Designing a minibinder for a Pseudomonadota surface antigen domain-containing protein

The target is a surface antigen domain-containing protein from Pseudomonadota, possibly a single domain of it: MRAVEFATIAAIVMVSIAPSAYSQALGFMDYSPIAYYTTEDNRIADEAGLDALDNYADMTVRKWSNPATGASGTITPLETYSNEAGHTCRKARAIDRTTSPPLQGQFTFHLCKDPEKGWQFVKKK

The starting binder is: NELVKKLKKEVNKRIKAHASMQTQMLLVAFKENLEEMTLEELLLELDSSIKSYEENKKDPEKRAIIETMIAIAIVNIMVSLGLGDADDDD

In silico complex, binder last:
Amino acid sequence: MRAVEFATIAAIVMVSIAPSAYSQALGFMDYSPIAYYTTEDNRIADEAGLDALDNYADMTVRKWSNPATGASGTITPLETYSNEAGHTCRKARAIDRTTSPPLQGQFTFHLCKDPEKGWQFVKKK
Amino acid sequence: NELVKKLKKEVNKRIKAHASMQTQMLLVAFKENLEEMTLEELLLELDSSIKSYEENKKDPEKRAIIETMIAIAIVNIMVSLGLGDADDDD
Repeated sequence: MRAVEFATIAAIVMVSIAPSAYSQALGFMDYSPIAYYTTEDNRIADEAGLDALDNYADMTVRKWSNPATGASGTITPLETYSNEAGHTCRKARAIDRTTSPPLQGQFTFHLCKDPEKGWQFVKKK
Repeated sequence: NELVKKLKKEVNKRIKAHASMQTQMLLVAFKENLEEMTLEELLLELDSSIKSYEENKKDPEKRAIIETMIAIAIVNIMVSLGLGDADDDD
């Protein structure tokens, strides 16, 4: 389904169920540190994430920061296992921070290393 | 049911298409967060996502992220309304 189709469905749902919710507070994009990251923040964080997933032992913290923006965070592999295809999988925790605005988020997730595609997010059990 | 299943596949495809792992993680976190929400909460998140889209549609990267967020919200609303299985992920 294309983006235009999604936008059309969303508009219909909004009209049909439009309560007085217009007074609601800020959304996910307002409070997620990652939503404020620049392209360079993402490059630095991605490099650190791949380094941690490839090279760090479980329970070893990989830090990253961008002094130019004040963005920072960590990636910590927590558990290493194999999937049914024999690929290496890791449970990991990311902490992401900003200073302007001052936000922090924490995510725990699973990835498996596909031989062709590299590290891919997978559904946790 | 067929529509919800197709939408779930498209959502996962869009998440994996983002070049940055940080963006993929943001969208995975959003998806997991919404899977635990009530219908009322989902409608509020959809409204917020549409407002974010209108505010950011001139930025192609943010627009693509928010389009995926809207799709996630719609899928979860449809599941909450009984149109699909919450556990039927690809």

Nothing here is measured in a lab: structures and outcomes alike are computed predictions.

1. In the binder's first helix, L7 rests against the target's M1 and F6, and E10 also meets F6. Would L7H/E10N be a gain or a loss for predicted binding? Neither one. Both new residues lose steady contact, and several other hydrophobic contacts with the target's first helix disappear, which suggests that this patch contributes little. The starting design remains the current lead.

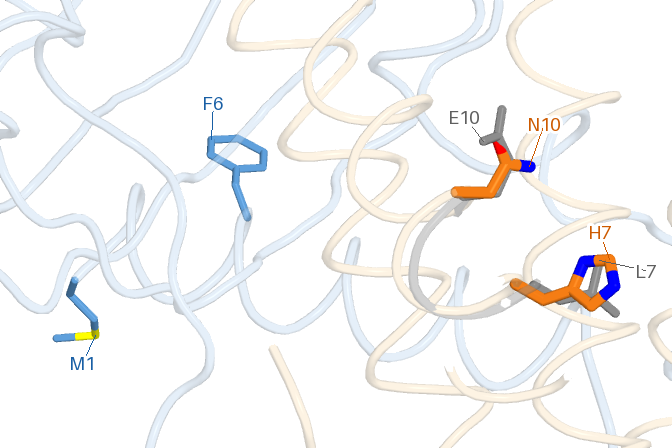
L7H/E10N beside the target's M1 and F6, with old side chains in gray, new ones in orange and target residues in blue. Only one of the repeated predictions is pictured each time, with dashes for its possible hydrogen bonds; only those that persist from model to model count as bonds in the text.

2. The binder's loop residue S20 touches the target's N42 and hydrogen-bonds to D46, while L26, in the second helix, lies against the target's F28 and I34. Which direction does predicted binding move with S20L/L26V? Sharply downward. V26 keeps both neighbors, but L20 touches N42 and D46 without the hydrogen bond. Leaving a carboxylate beside a greasy side chain may be costly, though the shorter valine could share the blame.

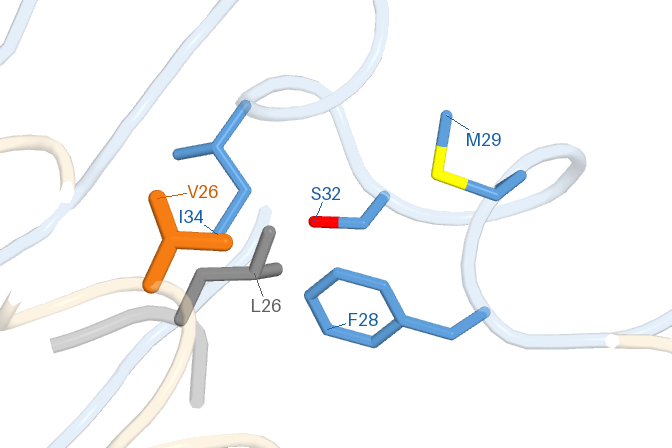
L26V with the target's F28, M29, S32 and I34.

3. L44 and S80, in the binder's third and fourth helices, have no steady target contact. Does L44I/S80A make the modelled binder stick better? No, it stays roughly where it was. I44 reaches the target's Y22 and A80 finds no partner, so these conservative mutations probably lie outside the region that matters most.

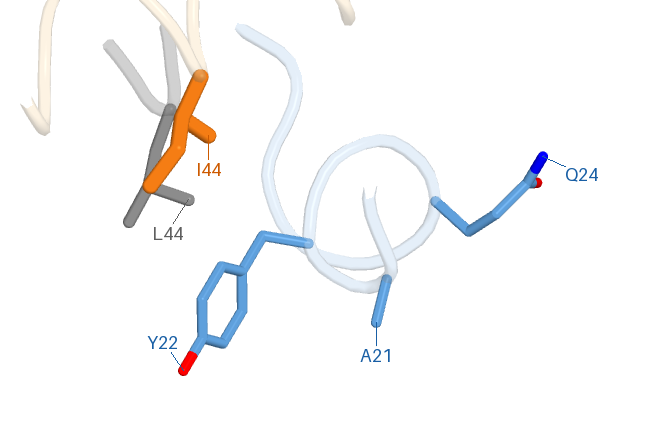
L44I with the target's A21, Y22 and Q24.

4. Q22, in the binder's second helix, touches the target's N42 and A45 and hydrogen-bonds to D96, with a backbone hydrogen bond to D46. D47, in the third helix, grazes the target's M14. Is Q22M/D47E a predicted gain or a loss? A gain. M22 gives up the D96 bond, keeps the other contacts and adds the target's I34 and Y37, while E47 has no steady partner. Methionine filling a partly hydrophobic pocket is the likelier explanation, although neither mutation is tested alone. This variant becomes the current lead.

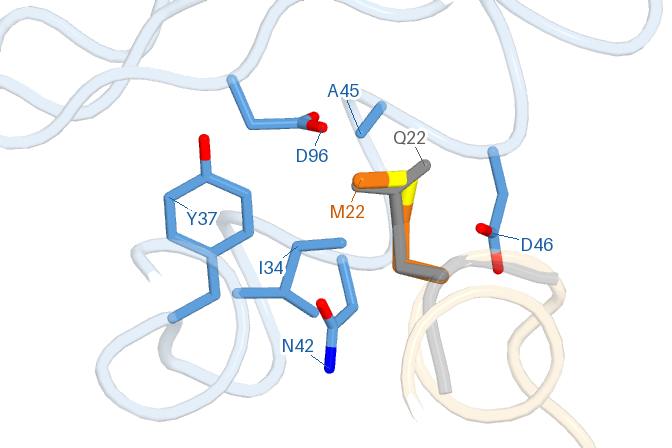
Q22M with the target's I34, Y37, N42, A45, D46 and D96.

5. Farther along the binder's second helix, A29 meets the target's F107 and F30 meets its F28. Which way does A29W/F30D send predicted binding? Far downward. W29 touches both target rings, and the new aspartate still lies against F28. Tryptophan may crowd a space suited to alanine, or a charge may be a poor substitute for aromatic packing. The binder's E55 also ends up near the target's D30, a like charge.

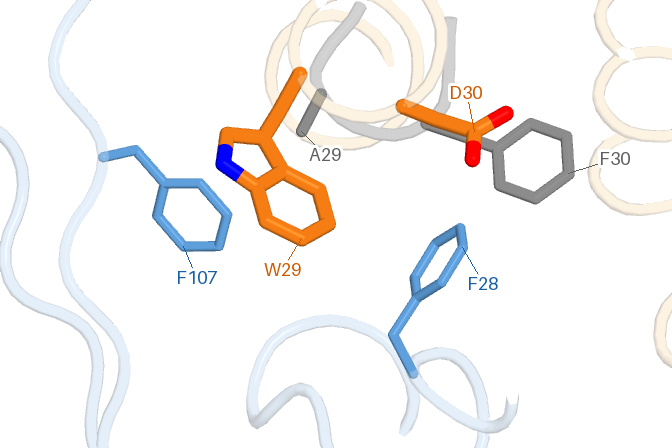
A29W/F30D with the target's F28 and F107.

6. The binder's M22 now sits among the target's I34, Y37, N42 and A45, and A29 still faces the target's F107. Does M22A/A29L improve the modelled grip? No, it makes it much worse. A22 retains only the backbone bond to the target's D46, and L29 reaches nothing beyond F107. Emptying the pocket is a plausible cause, but extra bulk at position 29 could also hurt.

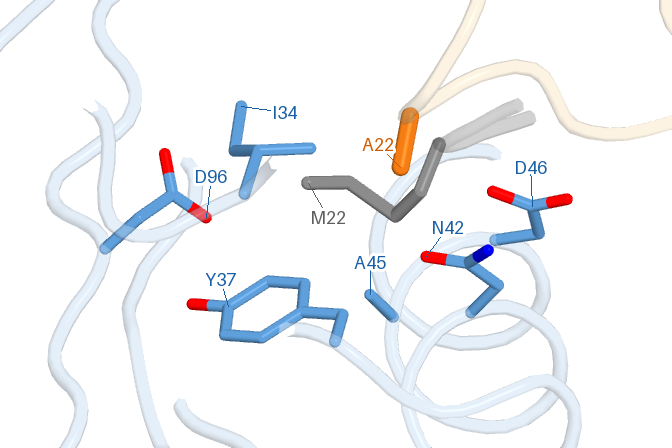
M22A with the target's I34, Y37, N42, A45, D46 and D96.

7. M21, at the start of the binder's second helix, leans on the target's L50 and bonds to D46 through its backbone. Would M21A be a gain or a loss in the prediction? A large loss. The backbone bond survives, but the L50 contact goes and the binder shifts on the target. Since this mutation comes alone, it points to the methionine side chain as a hydrophobic anchor.

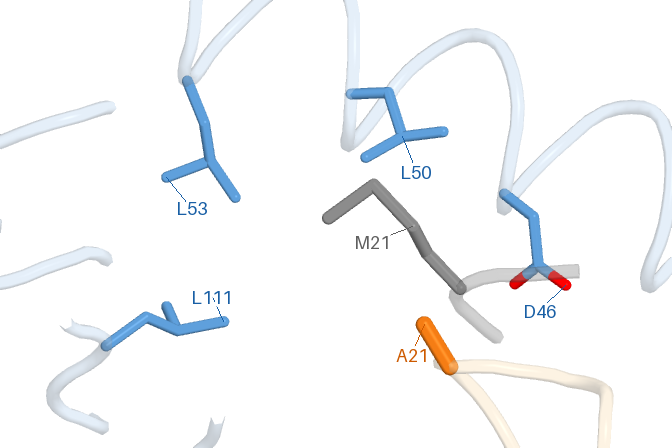
M21A with the target's D46, L50, L53 and L111.

8. The binder's M25 lies across the target's sheet at A94, F107, F109 and F121, and V28, a helical turn away, also touches F121. Where does predicted binding go with M25L/V28I? Nowhere; it stays flat. L25 trades the target's A94 for I34 and keeps all three rings, while I28 still meets F121. This aromatic surface seems to accept similar hydrophobic side chains about equally.

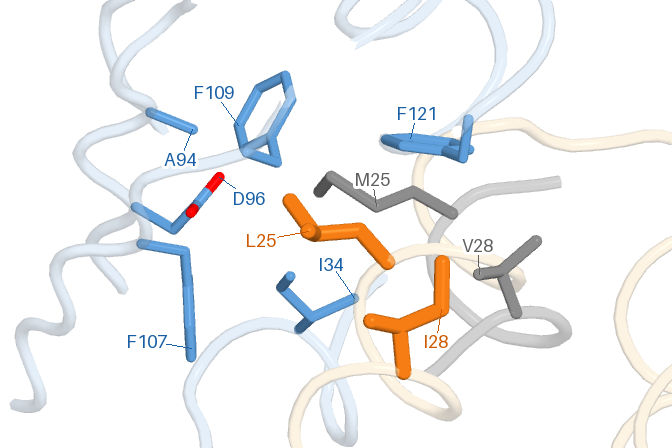
M25L/V28I with the target's I34, A94, D96, F107, F109 and F121.

9. In the same binder helix, Q24 rests on the target's F121 and F30 on its F28. Is Q24E/F30L predicted to bind better? No, far worse. E24 keeps F121, and L30 touches the target's A25 as well as F28, but the binder changes its seating and its M22 loses the target's N42. A charge against a ring, the loss of an aromatic pair, or both could be responsible.

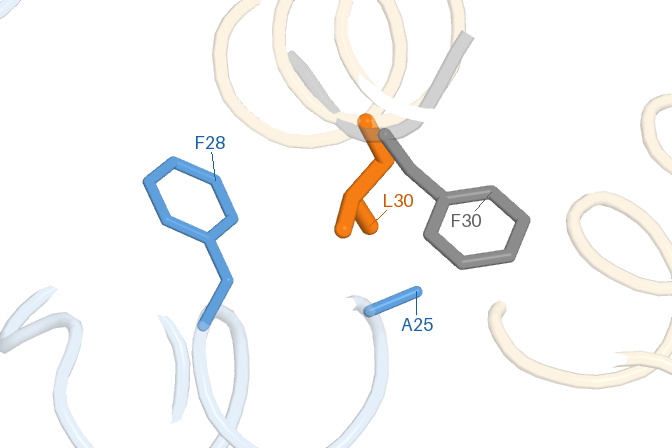
F30L with the target's A25 and F28, the old binder laid onto the new pose.

10. Back at the binder's M25, the target partners are A94, F107, F109 and F121. Would M25K be a predicted gain or a loss? A gain. K25 keeps all four and forms a salt bridge with the target's D96. Lysine probably fits because its hydrocarbon stem can lie along the rings while its charged tip reaches the acid. This variant becomes the current lead.

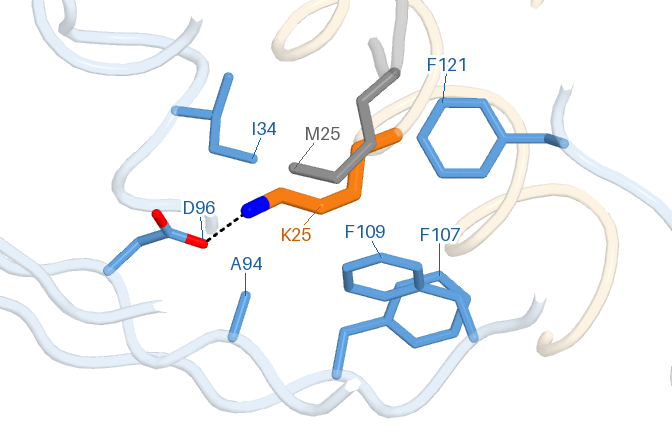
M25K with the target's I34, A94, D96, F107, F109 and F121.

11. The binder's L26 now touches the target's F28, I34 and A35. Which direction does computed binding move with L26F? It stays flat. The ring adds the target's M29 and S32, but contacts elsewhere both appear and vanish, so the broader coverage may be offset. The current lead keeps its leucine.

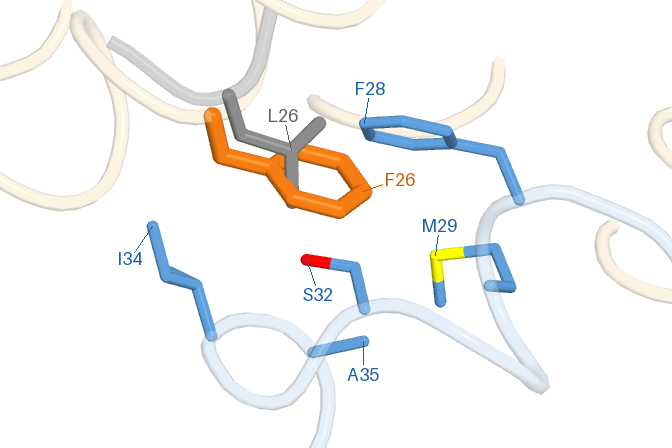
L26F with the target's F28, M29, S32, I34 and A35.

12. In the binder's fourth helix, E61 only brushes the target's T39 and N42, and K62 brushes its A35. Does E61M/K62F help the modelled binder hold on? No, it makes binding much worse. M61 and F62 remain on the fringe, with F62 also grazing the target's Y37. The contacts do not explain so large a drop, though swapping two charges for hydrophobic groups might disturb the binder itself.

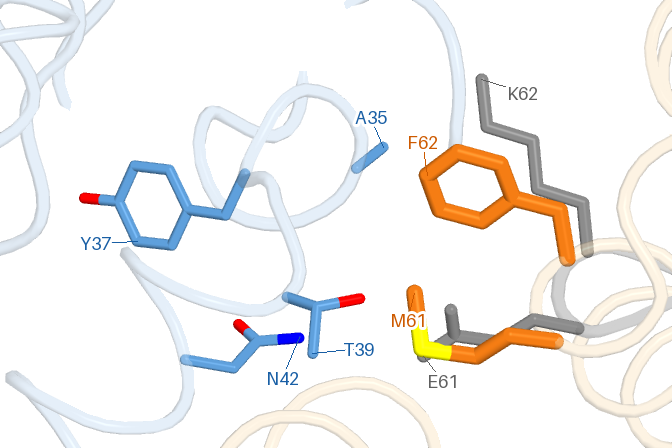
E61M/K62F with the target's A35, Y37, T39 and N42.

13. The binder's L26 still meets the target's F28, I34 and A35, and S52, in the third helix, touches the target's M29. Is L26F/S52K a gain or a loss for predicted binding? A gain. F26 spreads out as before, while K52 keeps M29 and forms a salt bridge with the target's D30. The binder's E55 also no longer sits close to that acid. Because L26F alone changes little, the lysine probably makes the difference, at least alongside F26. Both mutations enter the current lead.

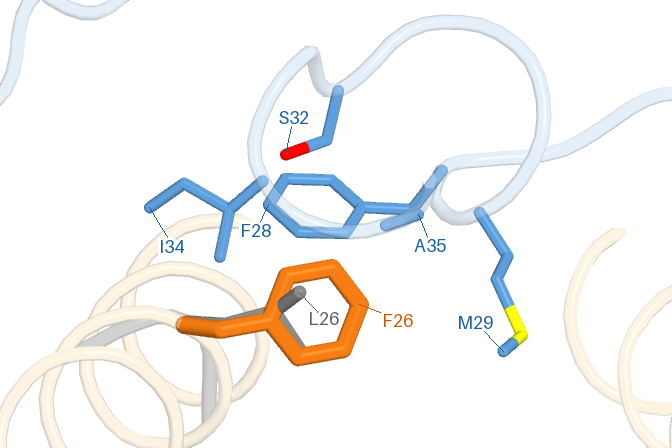
L26F, as modelled in this variant, with the target's F28, M29, S32, I34 and A35.

14. The binder's V28 now contacts the target's F107 and F121. Which way does predicted binding move with V28I? Neither way. Isoleucine meets the same two rings, so its extra carbon appears to add little. Valine stays in the current lead.

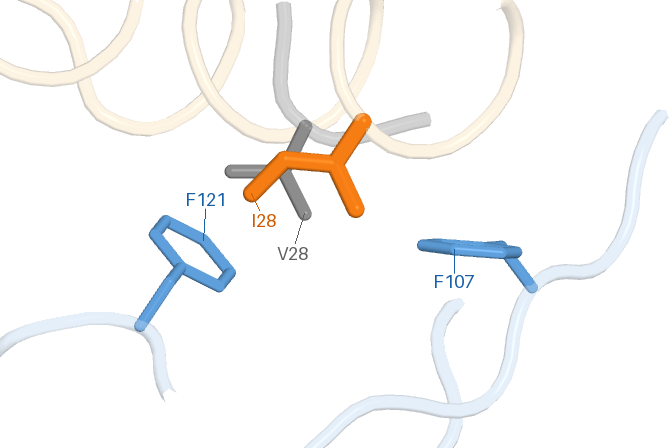
V28I with the target's F107 and F121.

15. The binder's Q24 lies against the target's F121. Does Q24W make the binder stick better in the model? No, it does much worse. W24 touches the target's Q120 instead of F121, and the salt bridge from the binder's D89 to the target's K123 is lost. The large ring may be unable to fit where glutamine does.

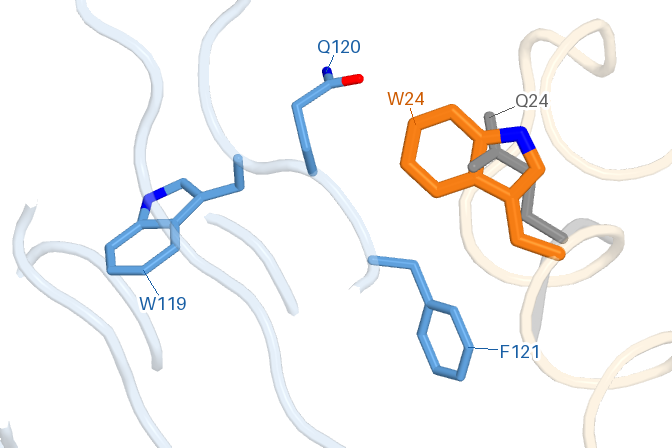
Q24W with the target's W119, Q120 and F121.

16. L43, in the binder's third helix, makes only slight contact with the target's I17. Would L43E be a predicted gain or a loss? Neither one. E43 has no steady partner and can presumably face water, another sign that the target's first helix is a secondary surface. The current lead is unchanged.

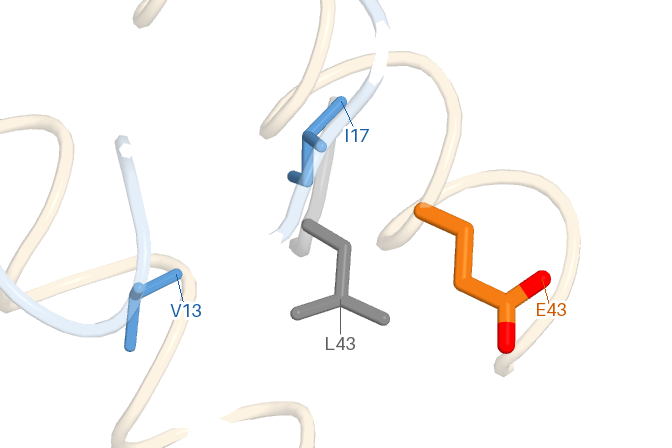
L43E with the target's V13 and I17.

17. The binder's K25 touches the target's A94, F107, F109 and F121 and pairs with D96. Where does K25L take predicted binding? Nowhere much. L25 loses the salt bridge and A94, but keeps the rings and gains the target's I34. So although lysine improves on methionine earlier, its charge seems dispensable here, perhaps because leucine's packing compensates. The current lead retains K25.

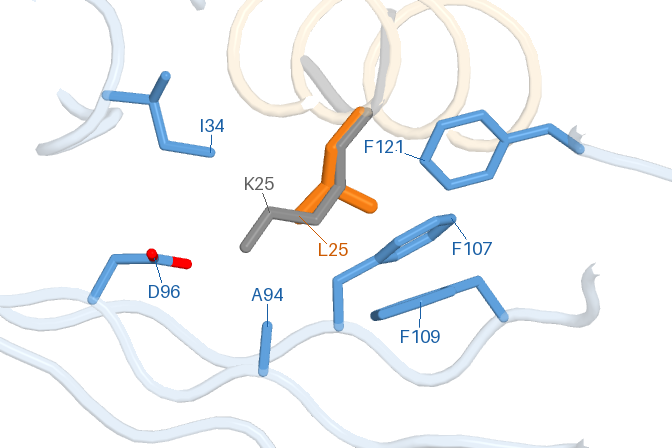
K25L with the target's I34, A94, D96, F107, F109 and F121.

18. In the binder's second helix, Q24 meets the target's F121 and E32 meets its F107. Is Q24Y/E32M predicted to tighten binding? No, it weakens it greatly. Both new residues keep those partners, but the binder's V28 loses F121 and its E35 loses a salt bridge to the target's K123. As with tryptophan, a ring at position 24 may fit poorly, though M32 cannot be cleared.

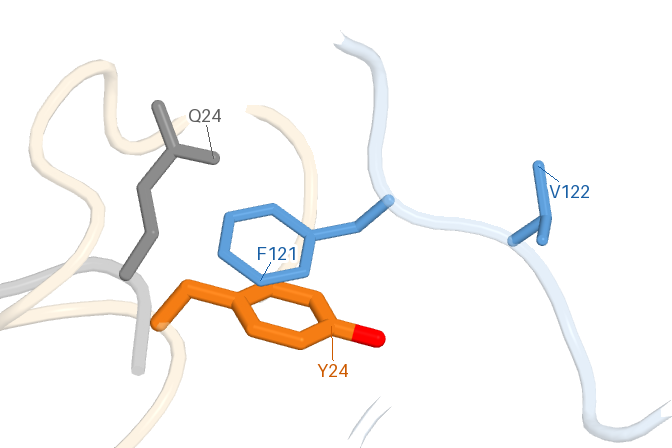
Q24Y with the target's F121 and V122.

19. The binder's L44 has no steady target contact in the current lead. Would L44R be a gain or a loss for computed binding? Neither. R44 merely skims the target's A25 and L26 and forms no salt bridge. Like the earlier isoleucine, it suggests a tolerant position, and it is not carried forward.

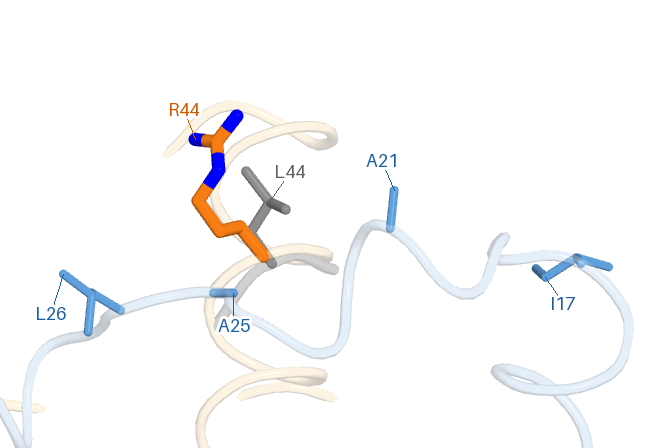
L44R with the target's I17, A21, A25 and L26.

The best design overall is variant 13, which carries Q22M/M25K/L26F/D47E/S52K. It has a confidently modelled interface and is predicted to bind far better than the start: NELVKKLKKEVNKRIKAHASMMTQKFLVAFKENLEEMTLEELLLELESSIKKYEENKKDPEKRAIIETMIAIAIVNIMVSLGLGDADDDD

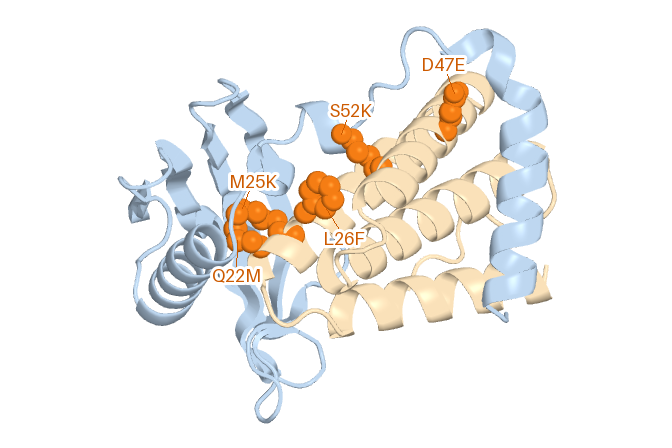
The final complex, with the target in pale blue, the binder in pale orange and side chains that differ from the start as orange spheres.

What does this target want from a binder? The predictions favor an interface carried by the binder's second helix, whose first turn hydrogen-bonds to the target's D46 through S20 and the backbone of M21 and M22. They favor long hydrophobic side chains at 21, against the target's L50, and probably at 22, beside its I34 and Y37. Position 25 needs to cover the target's F107, F109 and F121, with lysine adding a bridge to D96 and leucine doing about as well in the final setting. Leucine or phenylalanine suits 26, and valine or isoleucine suits 28. In the third helix, lysine at 52 complements the target's D30.

The predictions argue most directly against trimming the binder's M21 to alanine or putting tryptophan at 24, where glutamine fares best. They also favor keeping a small residue at 29, an aromatic at 30, serine at 20 and the charges at 61 and 62, although that evidence comes only from paired mutations. Binder positions 7, 10, 43, 44 and 80 tolerate the changes tried, with no predicted benefit.